Biochemist: The target is phosphopantetheine adenylyltransferase from a Deltaproteobacteria bacterium: MKAVLAGSFDPMTLGHLDLVRRGRQMFDEVIVACGHNVNKRTLFGLDERLDILRESVADLPGVTVMPFSGLLIHFCQEHGVKVILRGLRVASDFDFELRIGLANRDMAPELETIFLLTDPQLLFVSSSLVKEIAAMGGDVSRYLPEPALRRLRDRPRVA

The starting design is a 71-residue minibinder: RDPDEFVFDPDDPEAVEEARELARRFFERYGAGEEFEEIMRNVARFPNAEEAERRVLNLFVQEAEADEAAQ

Here is the predicted structure of the unmutated complex.
């Protein structure tokens, strides 16, 4: 059975990577679907985000990385995906994720959303936190897989 | 949630300390108190530590307020 973890991954964090690893323990294949939205400003371009992802999961058998645009449910139908994986951290995530999951199932009844409870050690590791720390010149090595860290260090610091 | 819009007065030391306590309690609610202290220690080592701390706390307080509203 195939599952998908979708996101912008700008960049991928160790929190994302943990979800991929745990998803692979439950499913035969995990697709990491990297969203492309021309209206969303990202730190890394799509090709860089895909490179970071592929390098970060290269040692994980059964994990593939693909770009997507538009609705996730259409990506799932196109690729034979039946499960959407999401991480849950805090109470506010649940309201939002429930609404999205129910809407997706209404539009595509064959899809199910499965939530993984985030490890407390990784619970507050997010792309947003990483970007804030890095913009101020800080060390983010404890939050990122090496491919993401290398590329972040090669960028000019944002004042 | 605009990361550039502060939800507390970043130039008021008392407000910054209140923000720190609110963020700490939020992390502790989810068993992540040690992770909060580690992040804040890491931030304290930056060349621009004072600004970095305020921006990181702003992110956490925004998350904490959304979480409180969801309770």

Where do they meet?

Structural biologist: Every structure and outcome here is computed, not measured. The binder's three helices cover a hydrophobic stretch of target Val90, Phe124, Leu129, Ile133 and Met136. Around it lie the target's charged Glu132 and Arg142, and accessible backbone at Ala91 and Ser92.

Biochemist: Round one changes binder Glu35 to Asp and Asp67 to Glu. What do the originals touch?

Structural biologist: Glu35, in helix 2, rests against target Gln121, while Asp67, in helix 3, hydrogen-bonds to the backbone of Ala91 and Ser92. The predicted effect is negative, and no reliable pose emerges. Both charges are preserved, so side-chain reach may matter at one or both positions.

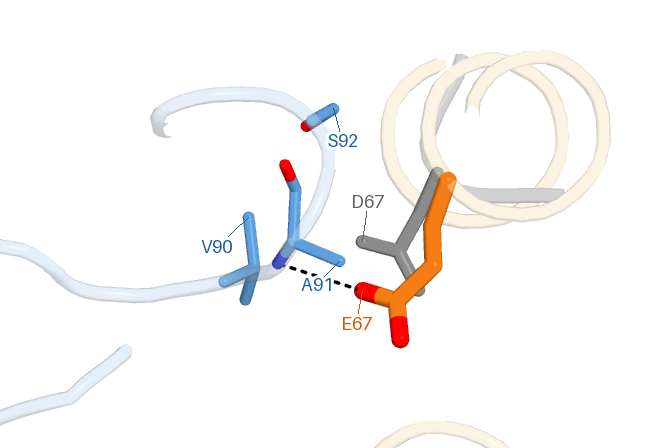
Asp67 to Glu beside target Val90, Ala91 and Ser92, with the old side chain gray, the new one orange and target residues blue. Throughout, dashed lines are the polar contacts of just the one model drawn; only those that persist from model to model count as bonds in the text.

Biochemist: What about Phe27 to His, Phe46 to Tyr and Ala52 to Glu?

Structural biologist: Phe27, in helix 1, contacts target Phe124; Phe46, in a loop, meets Ile133 and Gly138; Ala52, in helix 3, touches Met136. The prediction is negative, with the binder's placement uncertain. Each change brings polarity to a largely nonpolar contact, which probably costs more to bury.

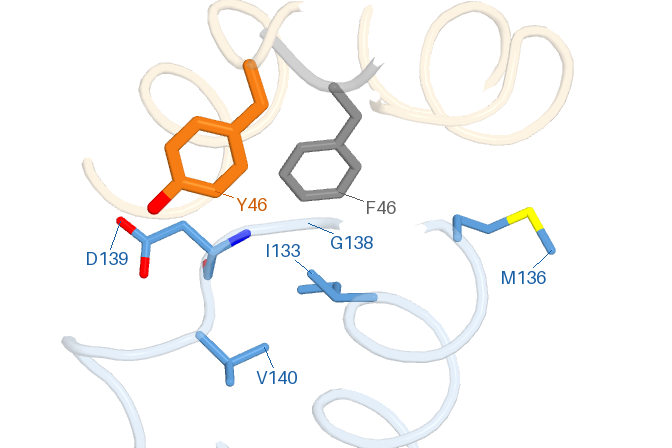
Phe46 to Tyr, overlaid on the earlier pose, near target Ile133, Met136 and Gly138.

Biochemist: And Ile39 to Phe with Glu63 to Trp?

Structural biologist: Ile39, in helix 2, grazes target Leu129 and Tyr143, and Glu63, in helix 3, brushes Arg89 and Phe124. The predicted effect is neutral, so the starting design remains the running best. Phe39 sits against Phe124, Leu129, Ile133 and Tyr143, while Trp63 only skims the surface. Losses elsewhere, including binder Asn42's hydrogen bond, may offset the added packing.

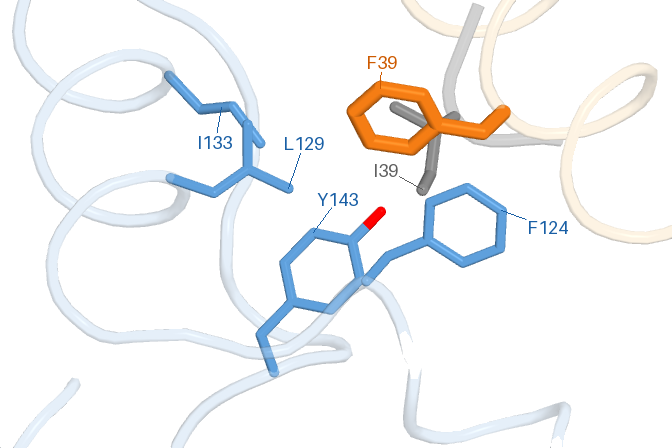
Ile39 to Phe among target Phe124, Leu129, Ile133 and Tyr143.

Biochemist: Round four has Asn42 to Val, Phe46 to Ile and Glu50 to Asp.

Structural biologist: Asn42, in helix 2, bonds to the backbone of target Asp139, Phe46 lies on Ile133 and Gly138, and Glu50 has no lasting contact. Here the predicted effect is strongly positive, and all three enter the running best. Val42 leans on Asp139, Ile46 covers Met136 and Gly138, and Asp50 stays clear. Binder Val43 now reaches Ile133, and Tyr30 reaches Phe124. Compact branched side chains may seat better against this target loop, though no single change can take the credit.

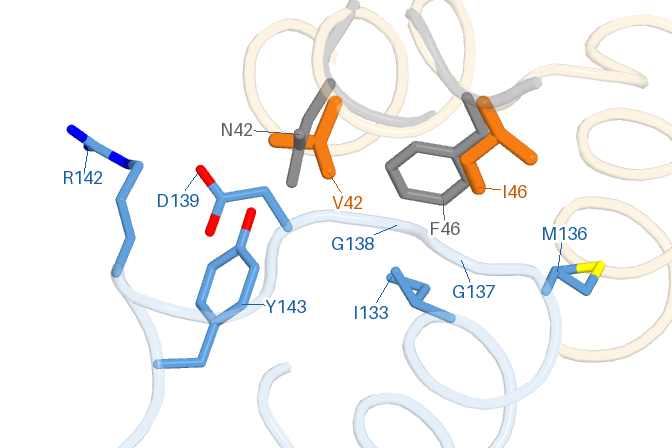
Phe46 to Ile and Asn42 to Val near target Ile133, Met136, Gly138 and Asp139.

Biochemist: How do Phe26 to Tyr and Asp67 to Pro fare?

Structural biologist: Phe26, in helix 1, touches target Val90 and Phe124. Asp67 rests on Val90 and Ala91, besides making its two backbone bonds. The pair has a negative predicted effect. Tyr26 keeps both contacts, but Pro67 merely brushes Ser92, and binder Ala70 and Gln71 lose contacts too. Proline cannot make aspartate's bonds and may distort the end of the helix.

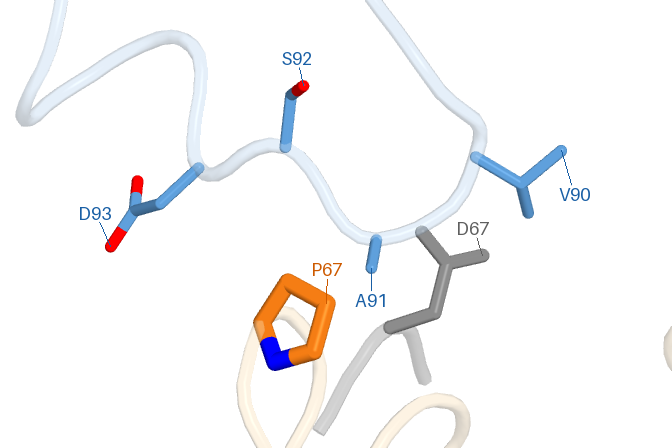
Asp67 to Pro beside target Val90, Ala91 and Ser92.

Biochemist: Take Phe27 to Leu, Tyr30 to His and Leu59 to Gly.

Structural biologist: Phe27 meets target Phe124. Tyr30, in helix 1, covers Val90 and Phe124 and bonds to Ala91's backbone. Leu59, in helix 3, lies against Leu129 and Glu132. The predicted effect comes out negative. Leu27 and His30 keep the packing partners, but the hydrogen bond disappears and Gly59 makes no stable contact. Histidine probably falls short of the backbone, while glycine removes hydrophobic surface and tends to loosen helices.

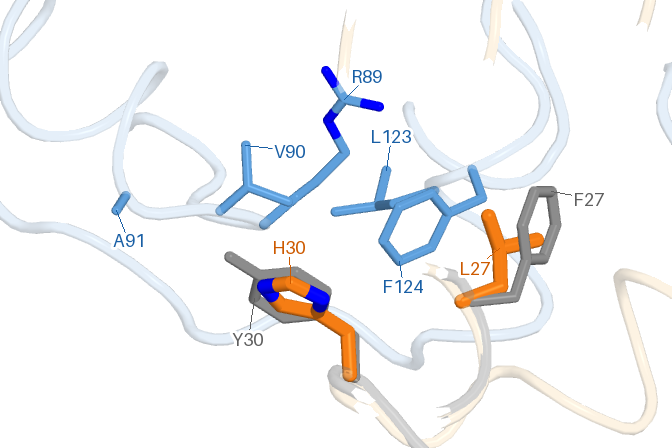
Tyr30 to His and Phe27 to Leu near target Val90, Ala91 and Phe124.

Biochemist: What happens with Phe26 to Met, Ala52 to Val and Ala70 to Gly?

Structural biologist: Phe26 spans target Val90 and Phe124, Ala52 touches Met136, and Ala70, near the end of helix 3, touches Ser92. Together they give a negative predicted effect. Met26 retains only Phe124, Val52 stays on Met136, and Gly70 loses its contact. Other contacts both form and break, leaving the cause unclear, although valine and glycine suit helices less well than alanine.

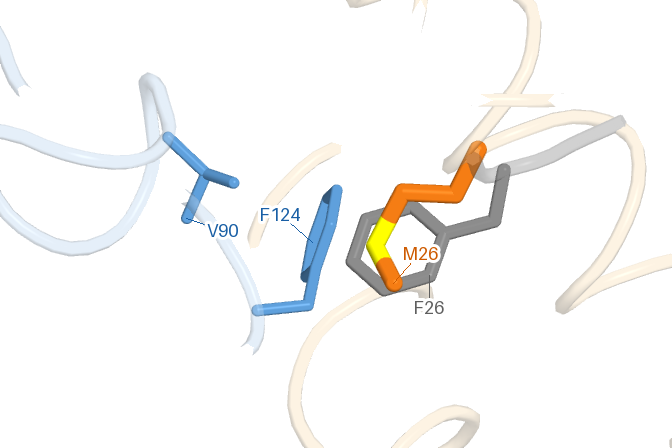
Phe26 to Met beside target Val90 and Phe124.

Biochemist: Round eight combines Ala32 to Lys, Glu35 to Asp and Ala52 to Glu.

Structural biologist: Ala32, in helix 2, sits against target Phe124, Glu35 against Gln121, and Ala52 against Met136. The predicted effect is strongly negative, and the complex cannot be modelled with confidence. Two small nonpolar residues become long and charged beside hydrophobic partners, a plausible source of crowding and poorly solvated charge.

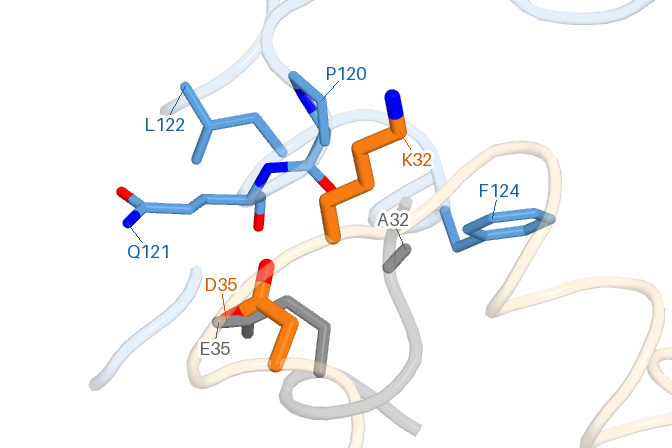
Glu35 to Asp and Ala32 to Lys, overlaid on the earlier pose, near target Pro120, Gln121 and Phe124.

Biochemist: What of Phe27 to Met, Val42 to Asn and Ile46 to Ala?

Structural biologist: Phe27 contacts target Phe124, Val42 contacts Asp139, and Ile46 contacts Met136 and Gly138. This set is strongly negative in the prediction, with no dependable pose. The starting design accommodates Asn42, so that reversal seems an incomplete explanation. Losing a ring at 27 and most of the side chain at 46 may weaken both ends of the interface.

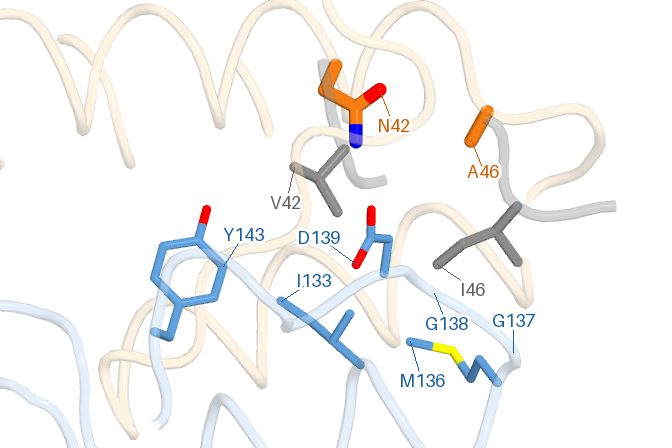
Ile46 to Ala and Val42 to Asn, overlaid on the earlier pose, near target Met136, Gly138 and Asp139.

Biochemist: Now Phe27 to Leu, Arg55 to Asp and Leu59 to Glu.

Structural biologist: Phe27 touches target Phe124, and Leu59 touches Leu129 and Glu132. Arg55, in helix 3, forms a salt bridge with Glu132 and lies along Met136. A large negative effect is predicted, and the binder finds no convincing position. Two acids would now face Glu132, probably replacing attraction with repulsion.

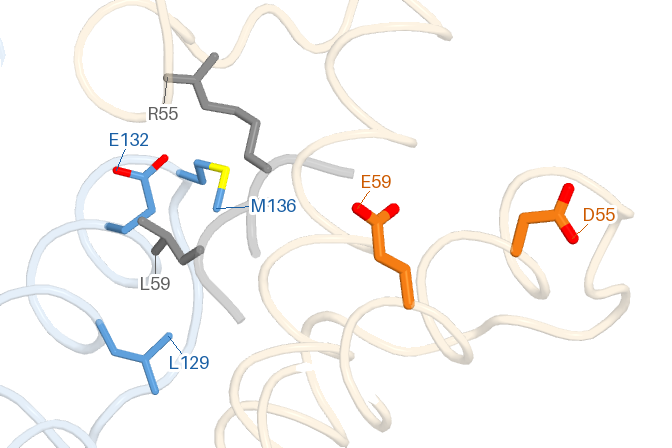
Arg55 to Asp and Leu59 to Glu, overlaid on the earlier pose, facing target Leu129, Glu132 and Met136.

Biochemist: And Arg55 to Ile with Asp67 to Arg?

Structural biologist: Arg55 pairs with target Glu132 and touches Met136, while Asp67 holds the backbone of Ala91 and Ser92. The predicted effect is strongly negative, leaving the pose unresolved. Isoleucine cannot form a salt bridge, and arginine cannot stand in for a short hydrogen-bond acceptor, so two polar anchors are probably lost together.

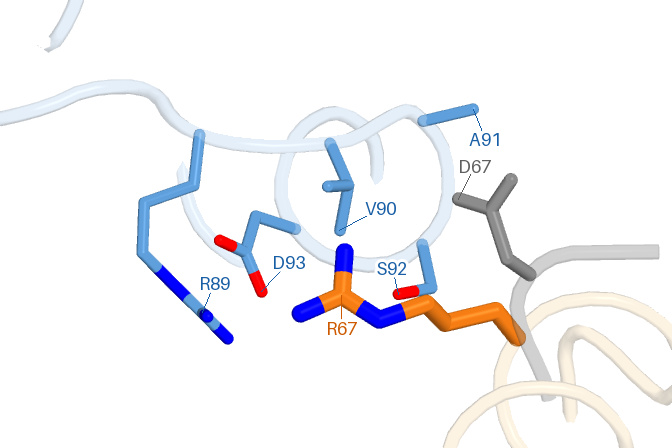
Asp67 to Arg, overlaid on the earlier pose, near target Arg89, Ala91 and Ser92.

Biochemist: Round twelve brings Tyr30 to Asp, Glu38 to Ala and Ala52 to Tyr.

Structural biologist: Tyr30 contacts target Val90, Phe124 and Ala91's backbone. Glu38, in helix 2, forms a salt bridge with Arg142, and Ala52 touches Met136. The predicted effect is negative by a wide margin, without a trustworthy pose. Likely costs are a charge against hydrophobic surface, a missing ion pair, and a ring crowded into alanine's space.

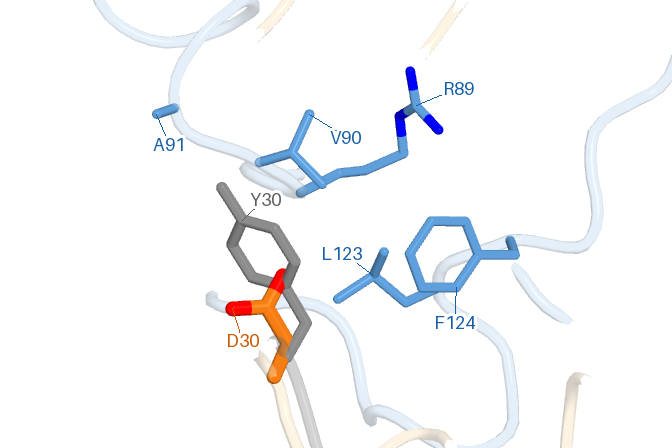
Tyr30 to Asp, overlaid on the earlier pose, near target Val90, Ala91 and Phe124.

Biochemist: How about Phe26 to Ile, Ile46 to Leu and Phe60 to Tyr?

Structural biologist: Phe26 meets target Val90 and Phe124, Ile46 meets Met136 and Gly138, and Phe60, in helix 3, meets Leu129. The predicted effect is strongly negative. With no credible pose, contacts cannot explain why such modest changes cost so much. Altered branching or a buried hydroxyl at 60 could be responsible.

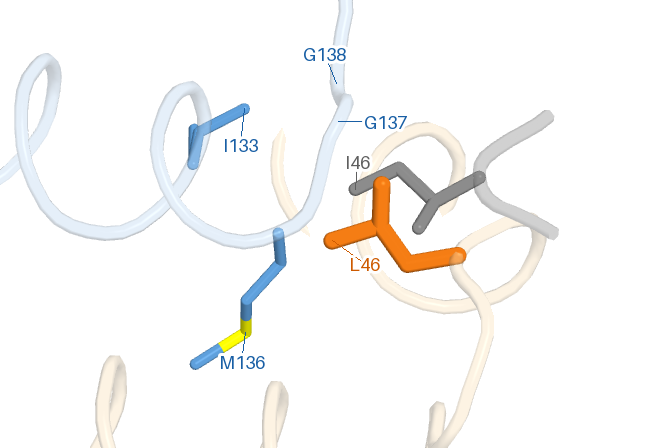
Ile46 to Leu near target Ile133, Met136 and Gly138.

Biochemist: Consider Phe26 to Leu and Glu35 to Arg.

Structural biologist: Phe26 lies on target Val90 and Phe124, and Glu35 on Gln121. The predicted effect is positive, and both join the running best. Leu26 keeps only Phe124. Arg35 bonds to Gln121's backbone and packs against Gln121, Val125 and Tyr143, while binder Glu38 gains a hydrogen bond to Tyr143. Arginine's reach and hydrogen-bond donors may suit this edge, consistent with the setbacks involving the shorter Asp35, but Leu26 could contribute too.

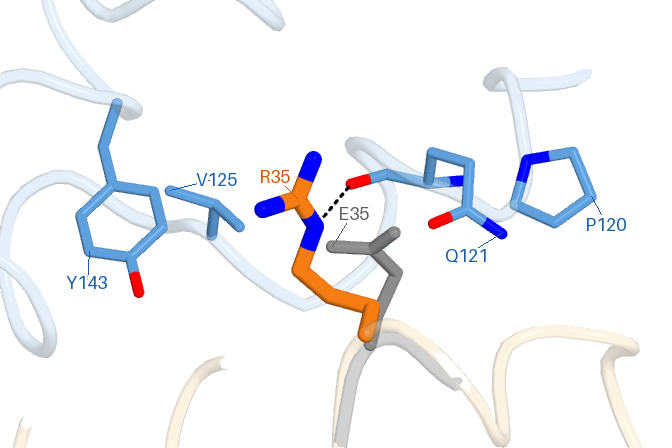
Glu35 to Arg beside target Gln121, Val125 and Tyr143.

Biochemist: What comes of Tyr30 to Phe, Ala32 to Ile and Glu38 to Phe?

Structural biologist: Tyr30 now covers target Val90, Leu123 and Phe124 and still bonds to Ala91. Ala32 nestles against Pro120 and Phe124, and Glu38 engages Arg142 and Tyr143. The prediction is strongly negative, and the binder's position is uncertain. The phenylalanines cannot make the polar bonds of the residues they replace, and isoleucine may overfill position 32.

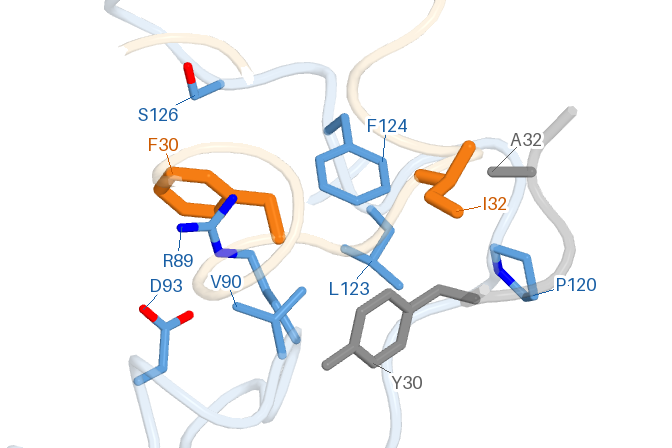
Tyr30 to Phe and Ala32 to Ile, overlaid on the earlier pose, near target Val90, Pro120 and Phe124.

Biochemist: And Leu22 to Arg, Glu51 to Tyr and Gln62 to Arg?

Structural biologist: Leu22, in helix 1, and Glu51 and Gln62, in helix 3, make no persistent target contact. The predicted effect is positive, and all three are carried forward. Tyr51 just grazes target Met136, neither arginine engages the target, and binder Val43 regains the Ile133 contact it lost in round fourteen. These contacts explain little; making an acidic binder less negative might help.

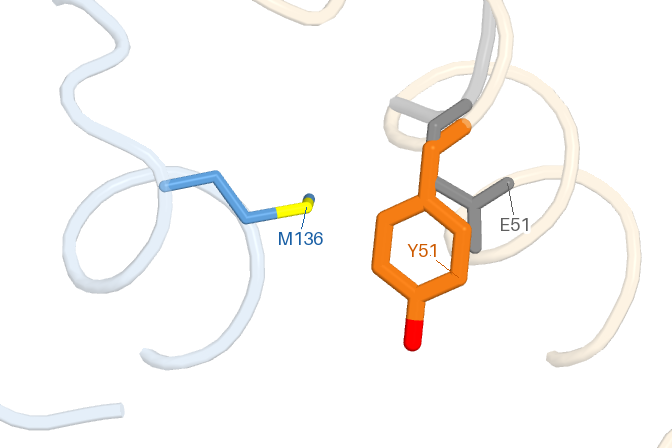
Glu51 to Tyr beside target Met136.

Biochemist: Which design is best overall?

Structural biologist: That one, with a confidently modelled interface and a predicted performance far above the start. It carries Arg22, Leu26, Arg35, Val42, Ile46, Asp50, Tyr51 and Arg62: RDPDEFVFDPDDPEAVEEARERARRLFERYGAGERFEEIMRVVARIPNADYAERRVLNLFVREAEADEAAQ

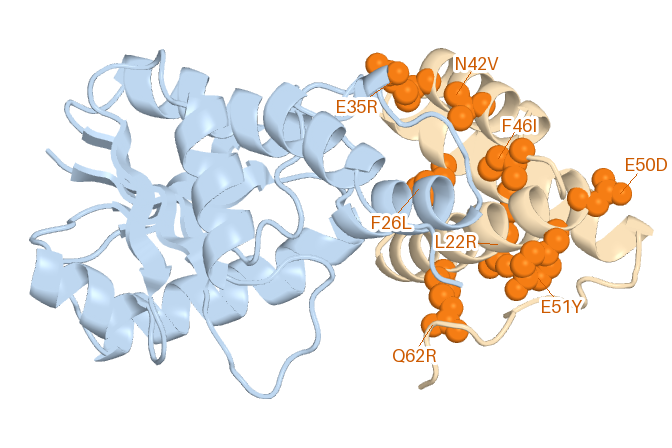
The whole final complex, with the target pale blue, the binder pale orange and side chains differing from the start as orange spheres.

Biochemist: So what does this target want from a binder?

Structural biologist: The predictions favor close hydrophobic packing bordered by polar anchors. Binder Leu26, Phe27, Tyr30 and a small Ala32 surround target Phe124. Binder Val56, Leu59 and Phe60 cover Leu129, while compact Val42, Val43, Ile46 and Ala52 fit the stretch from Ile133 to Asp139.

At the border, they favor binder Arg55 opposite target Glu132, Glu38 opposite Arg142 and Tyr143, and Glu63 opposite Arg89. Binder Tyr30 and Asp67 bond to the target backbone at Ala91, and Arg35 does so at Gln121.

They disfavor added charge against the hydrophobic patches, acids facing Glu132, extra bulk at binder positions 32 and 52, glycine or proline in helix 3, and removal of those anchors. Since the changes come in groups, each single-position preference remains an inference.